Designing a minibinder against phosphopantetheine adenylyltransferase

The binder covers a largely hydrophobic surface of a bacterial phosphopantetheine adenylyltransferase, where helices and loops present leucine, isoleucine and phenylalanine side chains among acidic glutamates. All structures and binding changes described here are computed predictions, not measurements.

Target sequence: MHTEGKIGICVYPGTFDPITNGHIDIIKRARYLFSKVKILVARDADKNTLFSFTERVRIVKTAISSIEGVECEGFDGLLIDYLKRTGITIVVRGLRAVSDFDYEFQFTLMNRKLYPPVEFVFVMPGEEYFFLSSSLVKEIAFLGGEVGEFVPKIVEEEIKKKLRIYEAHNKS

Starting binder: MSDIKKRLKYYQKRARRALRRARRKYRRLRGLSPSERRRGKRQIADQLMRAYREITREFIAFLQ

Folding the sequences together gives this model.
């Protein structure tokens, strides 16, 4: 993939708890449009996540390590503060069948009010990923199901480790 | 165009119901023996994965 004709850099913010093959597909599609994609892992201190902020950043970095032109960074605070600090004005969001369109619309409006230069680009994944979500992956895994078809290998490994730790503590 | 919107909403609802059903079935395992709970969890996981695959396959077929 060469970058001729591509728009510059975009950011792809999210919780990524965990990153799924749906997210990977969106990242690859964004890379077709942009010469660089910067994944922003949100701290999301108010959310009940399976993986810690530090774990999510590490897992995402590993999951994307083979994809050229993609970087990962953790961020805390408001997206617009990051954008202002870096000068980046393009935000990619995924639009899937499980997405909350009303939320995405309101989120876009809020950020445009706060930082008028920002532009939002919505990317749909391949149809095979329309109904895939981190919540589905976590539910299947919690129930003892295999999730390897839905997530990168590192994610599958990390989920198994996390759940074995929980089971060991609860059985003692 | 209207057909796509109706079909998408239909599959969105099926996906949400599948997840809620799995959670409800899991809660009903409370009070069972450890072996019964493990077996029940495996069955719920299989049902949820099947539902996801069916929804995805049917939606893709509709788009073709």
């Amino acid at each position: 993939m060469h970058t001729e004709g591509k728009i510059g850099i975009c950011v792809y913010p999210g919780t990524f708890d965990p990153i799924t093959n749906g997210h990977i597909d969106i990242i690859k599609r964004a890379r077709y449009l942009f010469s660089k994609v910067k994944i922003l892992v949100a701290r999301d201190a108010d959310k009940n996540t399976l993986f810690s902020f530090t774990e999510r950043v590490r897992i995402v970095k590993t999951a994307i390590s083979s994809i050229e032109g993609v970087e990962c960074e953790g961020f805390d605070g408001l997206l617009i503060d990051y954008l202002k600090r870096t000068g980046i004005t393009i935000v990619v969001r995924g639009l899937r069948a499980v997405s909350d369109f009303d939320y995405e619309f309101q989120f876009t409006l809020m950020n445009r009010k706060l930082y008028p230069p920002v532009e939002f680009v919505f990317v749909m994944p391949g149809e095979e990923y329309f109904f895939l979500s981190s919540s589905l992956v976590k539910e299947i895994a919690f129930l003892g199901g295999e999730v390897g078809e839905f997530v990168p290998k590192i994610v599958e490994e990390e989920i198994k480790k996390k759940l074995r730790i929980y089971e060991a503590h609860n059985k003692s | 165009m209207s057909d796509i919107k109706k079909r998408l909403k239909y599959y969105q609802k099926r996906a949400r119901r599948a997840l809620r059903r799995a959670r409800r079935k899991y809660r009903r395992l409370r009070g069972l023996s450890p072996s019964e709970r493990r077996r029940g969890k495996r069955q719920i996981a299989d049902q949820l994965m099947r539902a996801y695959r069916e929804i995805t396959r049917e939606f893709i077929a509709f788009l073709q």

The binder has 64 residues and two helices, so every residue numbered above 64 below belongs to the target, and the others to the binder. Its second helix lays Leu48, Met49 and Tyr52 across target Phe131, Leu132, Leu136, Ile140 and Phe150. Binder Arg23 and Arg53 form salt bridges with target Glu139 and Glu149, respectively. Each step modifies the reference, the best design so far, and is compared with it. Substitutions carry forward only after a predicted gain.

Step 1. What does Y11N+L19N+A45L+Y52I do to the starting design?

Result: A large predicted loss. The variant has no reliable placement on the target, so its contacts are unknown. Tyr11, Leu19 and Tyr52 cover Phe131 and Leu136 in the reference, and two polar asparagines and a shorter isoleucine probably cover them poorly.

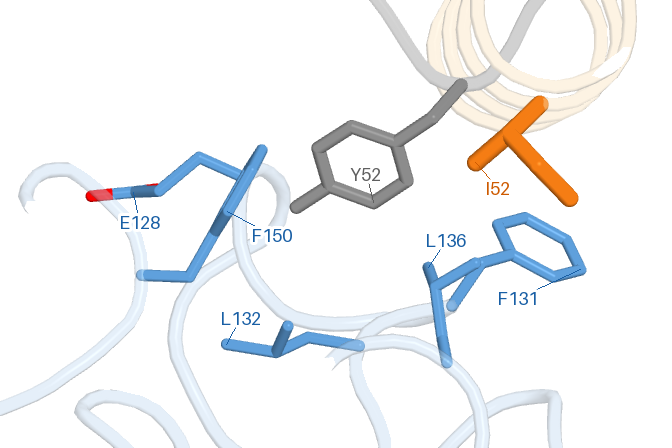
Y52I beside target Phe131, Leu132 and Phe150, with the old side chain gray, the new one orange and target residues blue. Throughout, dashed lines are the polar contacts of just the one model drawn; the description keeps to bonds found in a majority of the models.

Step 2. How does L8D+Q12W+R23K+T56A fare?

Result: It is predicted to bind far more weakly, and its position is uncertain. In the reference, Leu8 and Gln12 meet Ala97, with Gln12 hydrogen-bonding to its backbone. A charged aspartate and a bulky tryptophan may suit that loop badly.

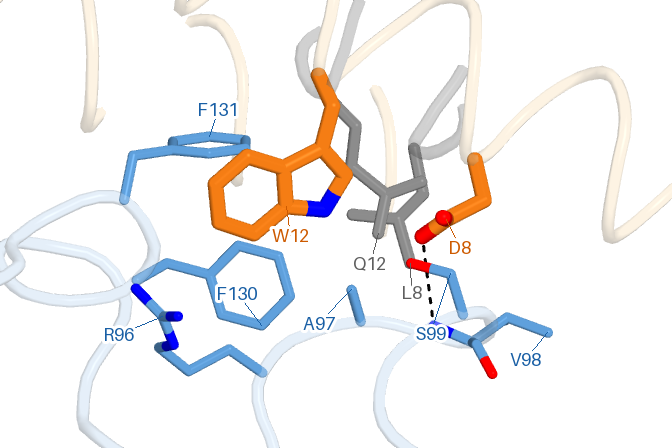
Q12W and L8D near target Arg96, Ala97 and Val98.

Step 3. What follows from L19F+A22L+K41H+Y52F?

Result: A large predicted loss, with no dependable bound structure. Phenylalanine lacks the hydroxyl through which Tyr52 bonds to the Glu128 backbone, while larger residues at 19 and 22 could crowd the target helix bearing Glu139. These possibilities cannot be separated.

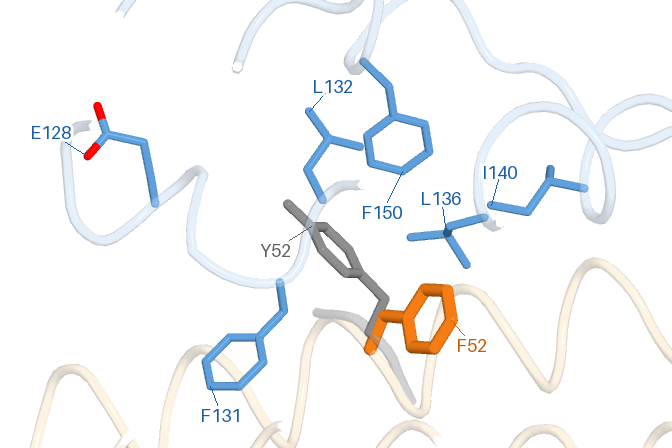
Y52F, overlaid on the reference pose, with target Glu128, Phe131 and Leu136.

Step 4. What happens with L19I+K25Q+M49I+R53H?

Result: The variant is predicted to bind more tightly and becomes the reference. Ile49 keeps methionine's contacts with Ile140 and Phe150, and His53 replaces the salt bridge to Glu149 with a hydrogen bond. Ile19 only grazes Glu139, and position 25 still makes no lasting contact. The less flexible isoleucine may suit the hydrophobic patch at 49, but the contacts do not clearly explain the gain.

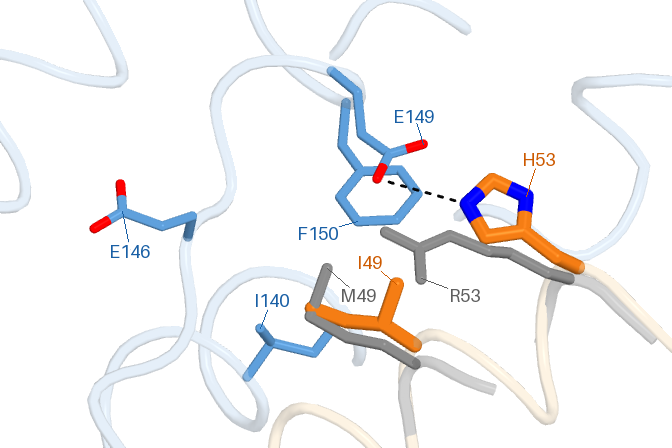
M49I and R53H beside target Ile140, Glu149 and Phe150.

Step 5. How does A15R+I44Q+L48R+F59Y compare?

Result: Predicted binding is much weaker, and the binder cannot be placed with confidence. Ile44 rests on Leu143 in the reference, and Leu48 on Leu136, Glu139 and Ile140. Burying glutamine and arginine on this mostly nonpolar surface is probably costly, even with a glutamate nearby.

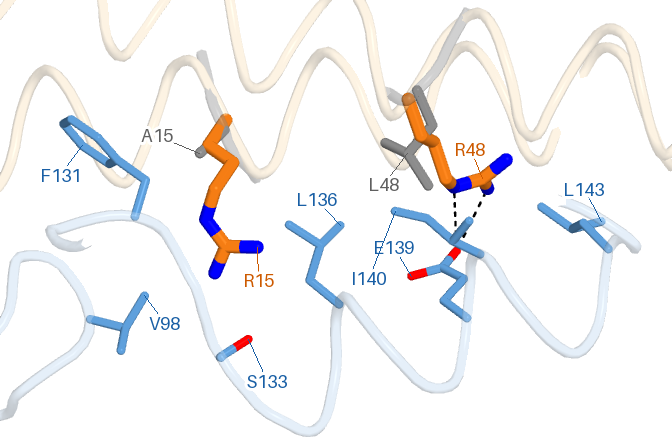
L48R and A15R with target Phe131, Leu136, Glu139 and Ile140.

Step 6. What is the effect of Q12M+A22L+Y26F+L48V?

Result: A large predicted loss. Met12 touches Ala97, Val98 and Phe131 but gives up the backbone hydrogen bond. Val48 retains only Ile140, losing Leu136 and Glu139. Phe26 preserves tyrosine's contacts, and Leu22 makes no steady one. The missing bond and thinner central packing are plausible causes.

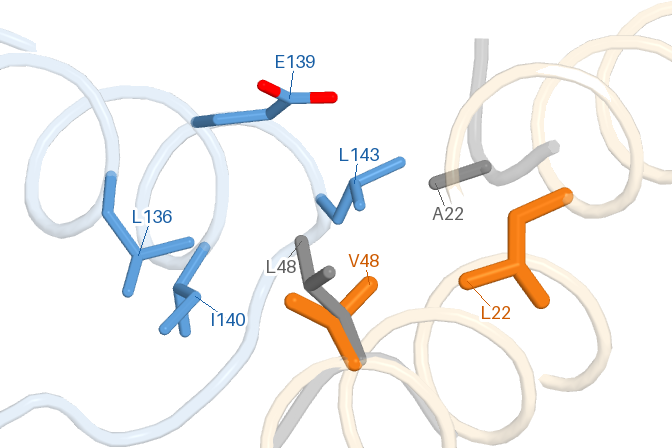
L48V and A22L near target Leu136, Ile140 and Leu143.

Step 7. Where does L8K+Y11F+A22S+R23L lead?

Result: The design is predicted to bind more weakly. Lys8 and Phe11 keep the contacts with Ala97 and Phe131. Leu23 cannot form the salt bridge to Glu139, and a new hydrogen bond from Ser22 to that glutamate may be too little compensation.

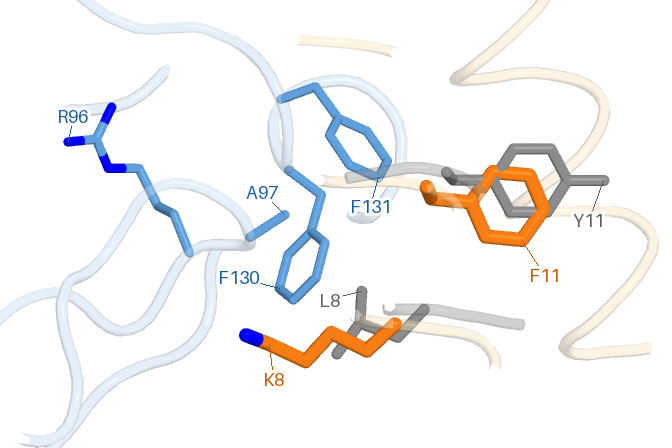
L8K and Y11F beside target Ala97, Phe130 and Phe131.

Step 8. What comes of Y11L+P34R+Y52H+F59W?

Result: A predicted gain, making this the new reference. Trp59 lies against Glu127 as well as Phe130 and Phe131, and Leu11 still meets Phe131. His52 keeps tyrosine's hydrophobic partners without bonding to the Glu128 backbone. Arg34 sits near Lys171, normally an unfavorable pairing of positive charges. The broader tryptophan ring may outweigh these costs, though no substitution can be credited alone.

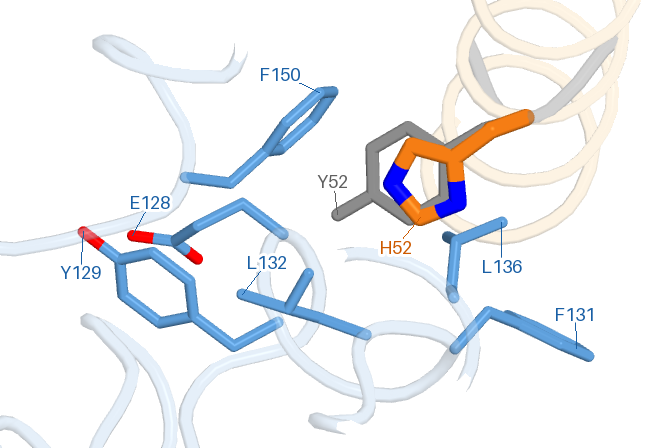
Y52H among target Glu128, Phe131, Leu132, Leu136 and Phe150.

Step 9. How does the design respond to A22M+Y26K+I44L+A45K?

Result: It is predicted to bind more weakly. Met22 gains packing on Glu139 and Leu143, Lys45 reaches Gly145, and Leu44 stays on Leu143. However, Lys26 loses the tyrosine's contact with Phe142, Lys41 loses its hydrogen bond to the Phe142 backbone, and Ile49 leaves Phe150. The added contacts seem not to repay those lost.

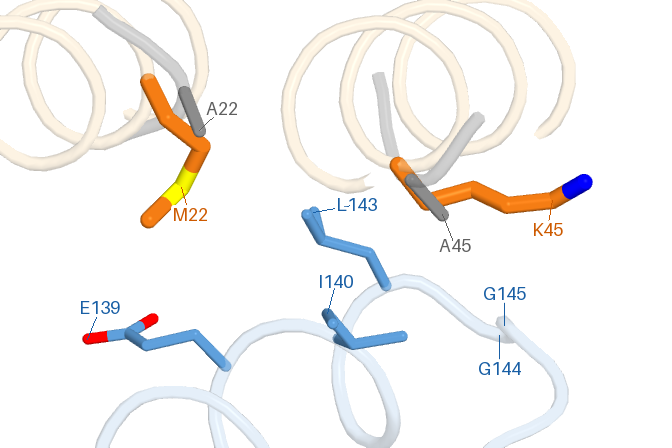
A45K and A22M near target Glu139, Leu143 and Gly145.

Step 10. What does K41R+A45V+T56I+I60T change?

Result: The predicted loss is large. Val45 adds a contact with Gly145 and Ile56 one with Phe131, but Arg41 lacks the bond to the Phe142 backbone. Thr60 merely brushes Glu127, where isoleucine lies against both Glu127 and Glu128. These modest shifts do not readily explain the size of the loss.

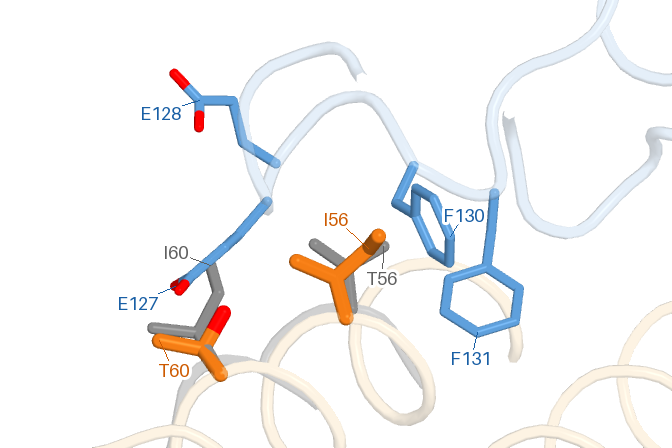
T56I and I60T beside target Glu127, Glu128 and Phe131.

Step 11. How does I44W+A45S+W59N+I60Y perform?

Result: Far weaker predicted binding, with no settled pose. Asparagine is too small and polar to reproduce Trp59's coverage of Phe130 and Phe131, and large rings at 44 and 60 may not fit where the isoleucines sit.

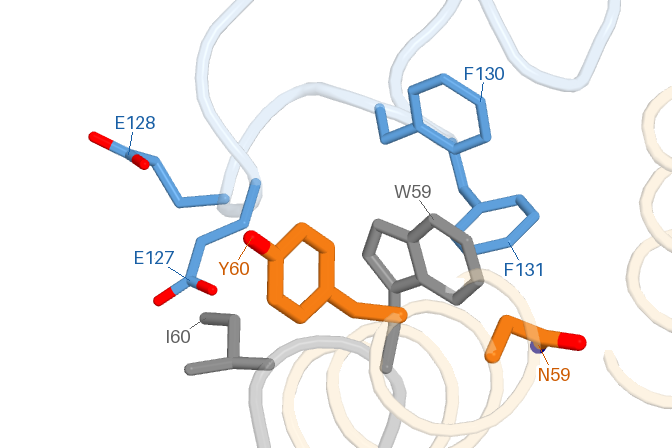
W59N and I60Y with target Glu127, Glu128, Phe130 and Phe131.

Step 12. What about A45E+L48M+I49V+H53F?

Result: A large predicted loss, and the new contacts cannot be read reliably. Glu45 puts a charge where alanine meets hydrophobic Leu143, and Phe53 cannot make histidine's hydrogen bond to Glu149. Reshaping both residues over Ile140 may add to the cost.

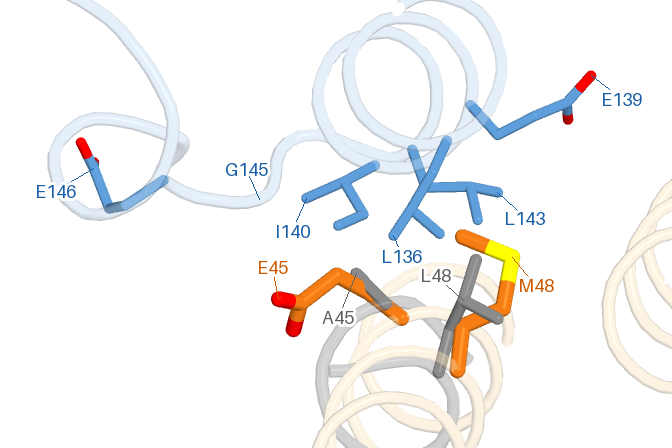
L48M and A45E near target Ile140, Leu143 and Glu146.

Step 13. What happens with D3K+R23K+Y26A+I60K?

Result: Predicted binding is about unchanged, so the reference stays. Lys23 maintains the salt bridge to Glu139, Lys60 keeps Glu127 but not Glu128, and position 3 remains out of steady contact. Ala26 surrenders most of the ring's packing, and Lys41 loses its backbone bond. Those contacts appear dispensable, unless the added positive charge compensates on this acidic surface.

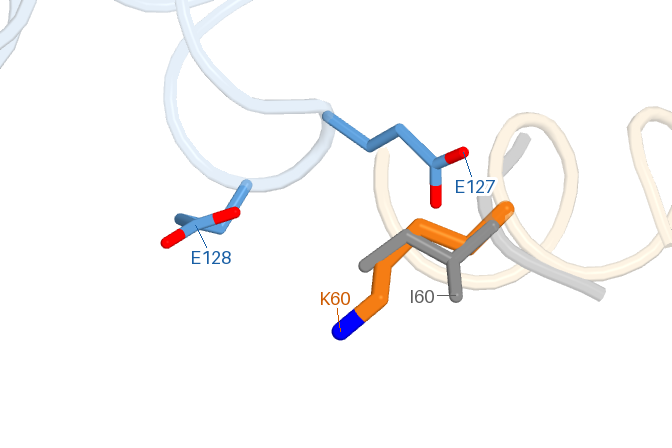
I60K beside target Glu127 and Glu128.

Step 14. How does R23K+I55M+W59D+I60H fare?

Result: The variant is predicted to bind much more weakly. Met55 stays on Phe131 and His60 hydrogen-bonds to Glu127, but Lys23 forms no salt bridge this time. Asp59 retains only Phe131. Trading a broad ring for a negative charge near phenylalanines and glutamates is a likely contributor.

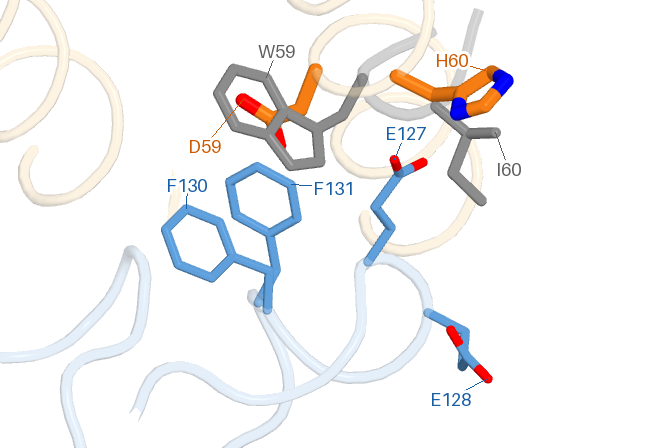
W59D and I60H near target Glu127, Phe130 and Phe131.

Step 15. What is the effect of R23I+H52F+H53S+I60Y?

Result: A large predicted loss, without a trustworthy model of the complex. Ile23 cannot pair with Glu139, and Ser53 may be too short to reach Glu149. Phe52 accompanies a loss as in step 3, hinting that this ring benefits from a polar atom.

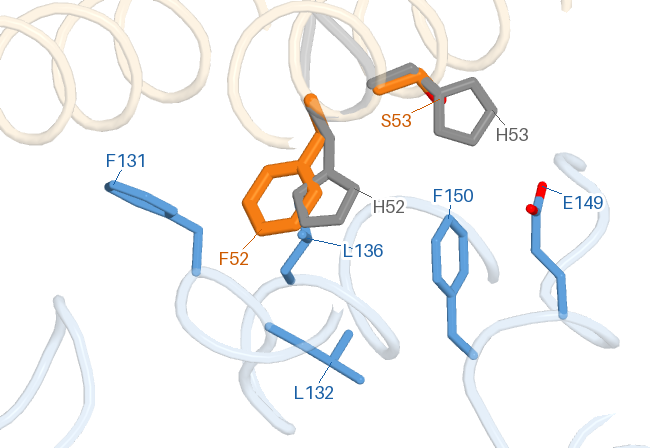
H52F and H53S with target Phe131, Glu149 and Phe150.

Step 16. Where does L11A+I44L+L48A+L63P lead?

Result: To much weaker predicted binding. Ala11 and Leu44 keep their partners, but Ala48 loses Leu136 and scarcely reaches Ile140, probably leaving a gap. Pro63 loses Glu127 and may disturb the end of the helix, where Ile60 also parts from Glu128.

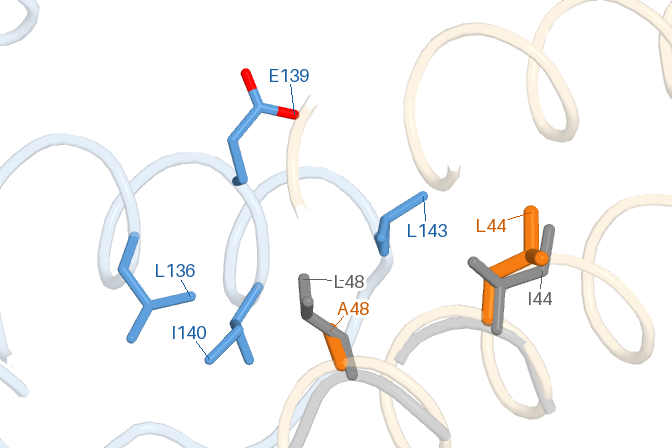
L48A and I44L beside target Leu136, Ile140 and Leu143.

Step 17. What does I49M+H52Y+H53R+W59F do?

Result: A predicted loss. Restoring these starting residues brings back the Glu128 backbone bond and the Glu149 salt bridge with the same packing partners, while Lys41 loses its bond to Phe142. The contacts offer no clear explanation, but Ile49, His52, His53 and Trp59 are favored as a group.

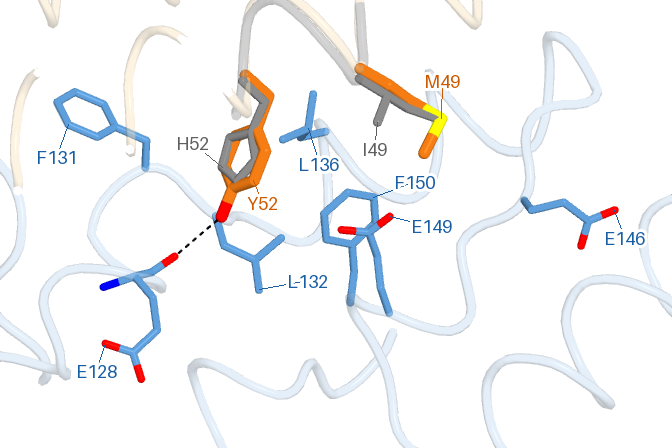
H52Y and I49M near target Glu128, Leu132 and Phe150.

The best design overall is the one from step 8, predicted to bind more tightly than the start. It carries L19I+K25Q+M49I+R53H together with Y11L+P34R+Y52H+F59W.

Final binder: MSDIKKRLKYLQKRARRAIRRARRQYRRLRGLSRSERRRGKRQIADQLIRAHHEITREWIAFLQ

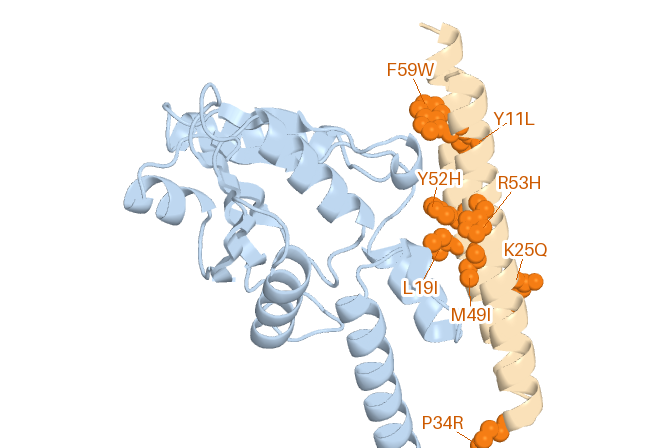
The final complex, with the target pale blue, the binder pale orange and side chains that differ from the start as orange spheres.

The predictions favor a closely fitted hydrophobic center: binder Leu48 on target Leu136 and Ile140, Ile49 on Ile140 and Phe150, and Ile44 and a small Ala45 on Leu143. They also favor a ring with a polar atom at 52, as in histidine, and a broad aromatic at 59 over Phe130 and Phe131. Around this center, the preferred design has Gln12 bonding to the Ala97 backbone, a positive residue at 23 facing Glu139, and His53 bonding to Glu149. Positions 26 and 60 tolerate some change.

Because substitutions always come in groups, each preference is an inference. With that caution, the predictions argue against shrinking or charging position 48, placing small polar residues at 59, removing the charge at 23, or putting proline at 63. Extra contacts or salt bridges do not by themselves ensure tighter predicted binding.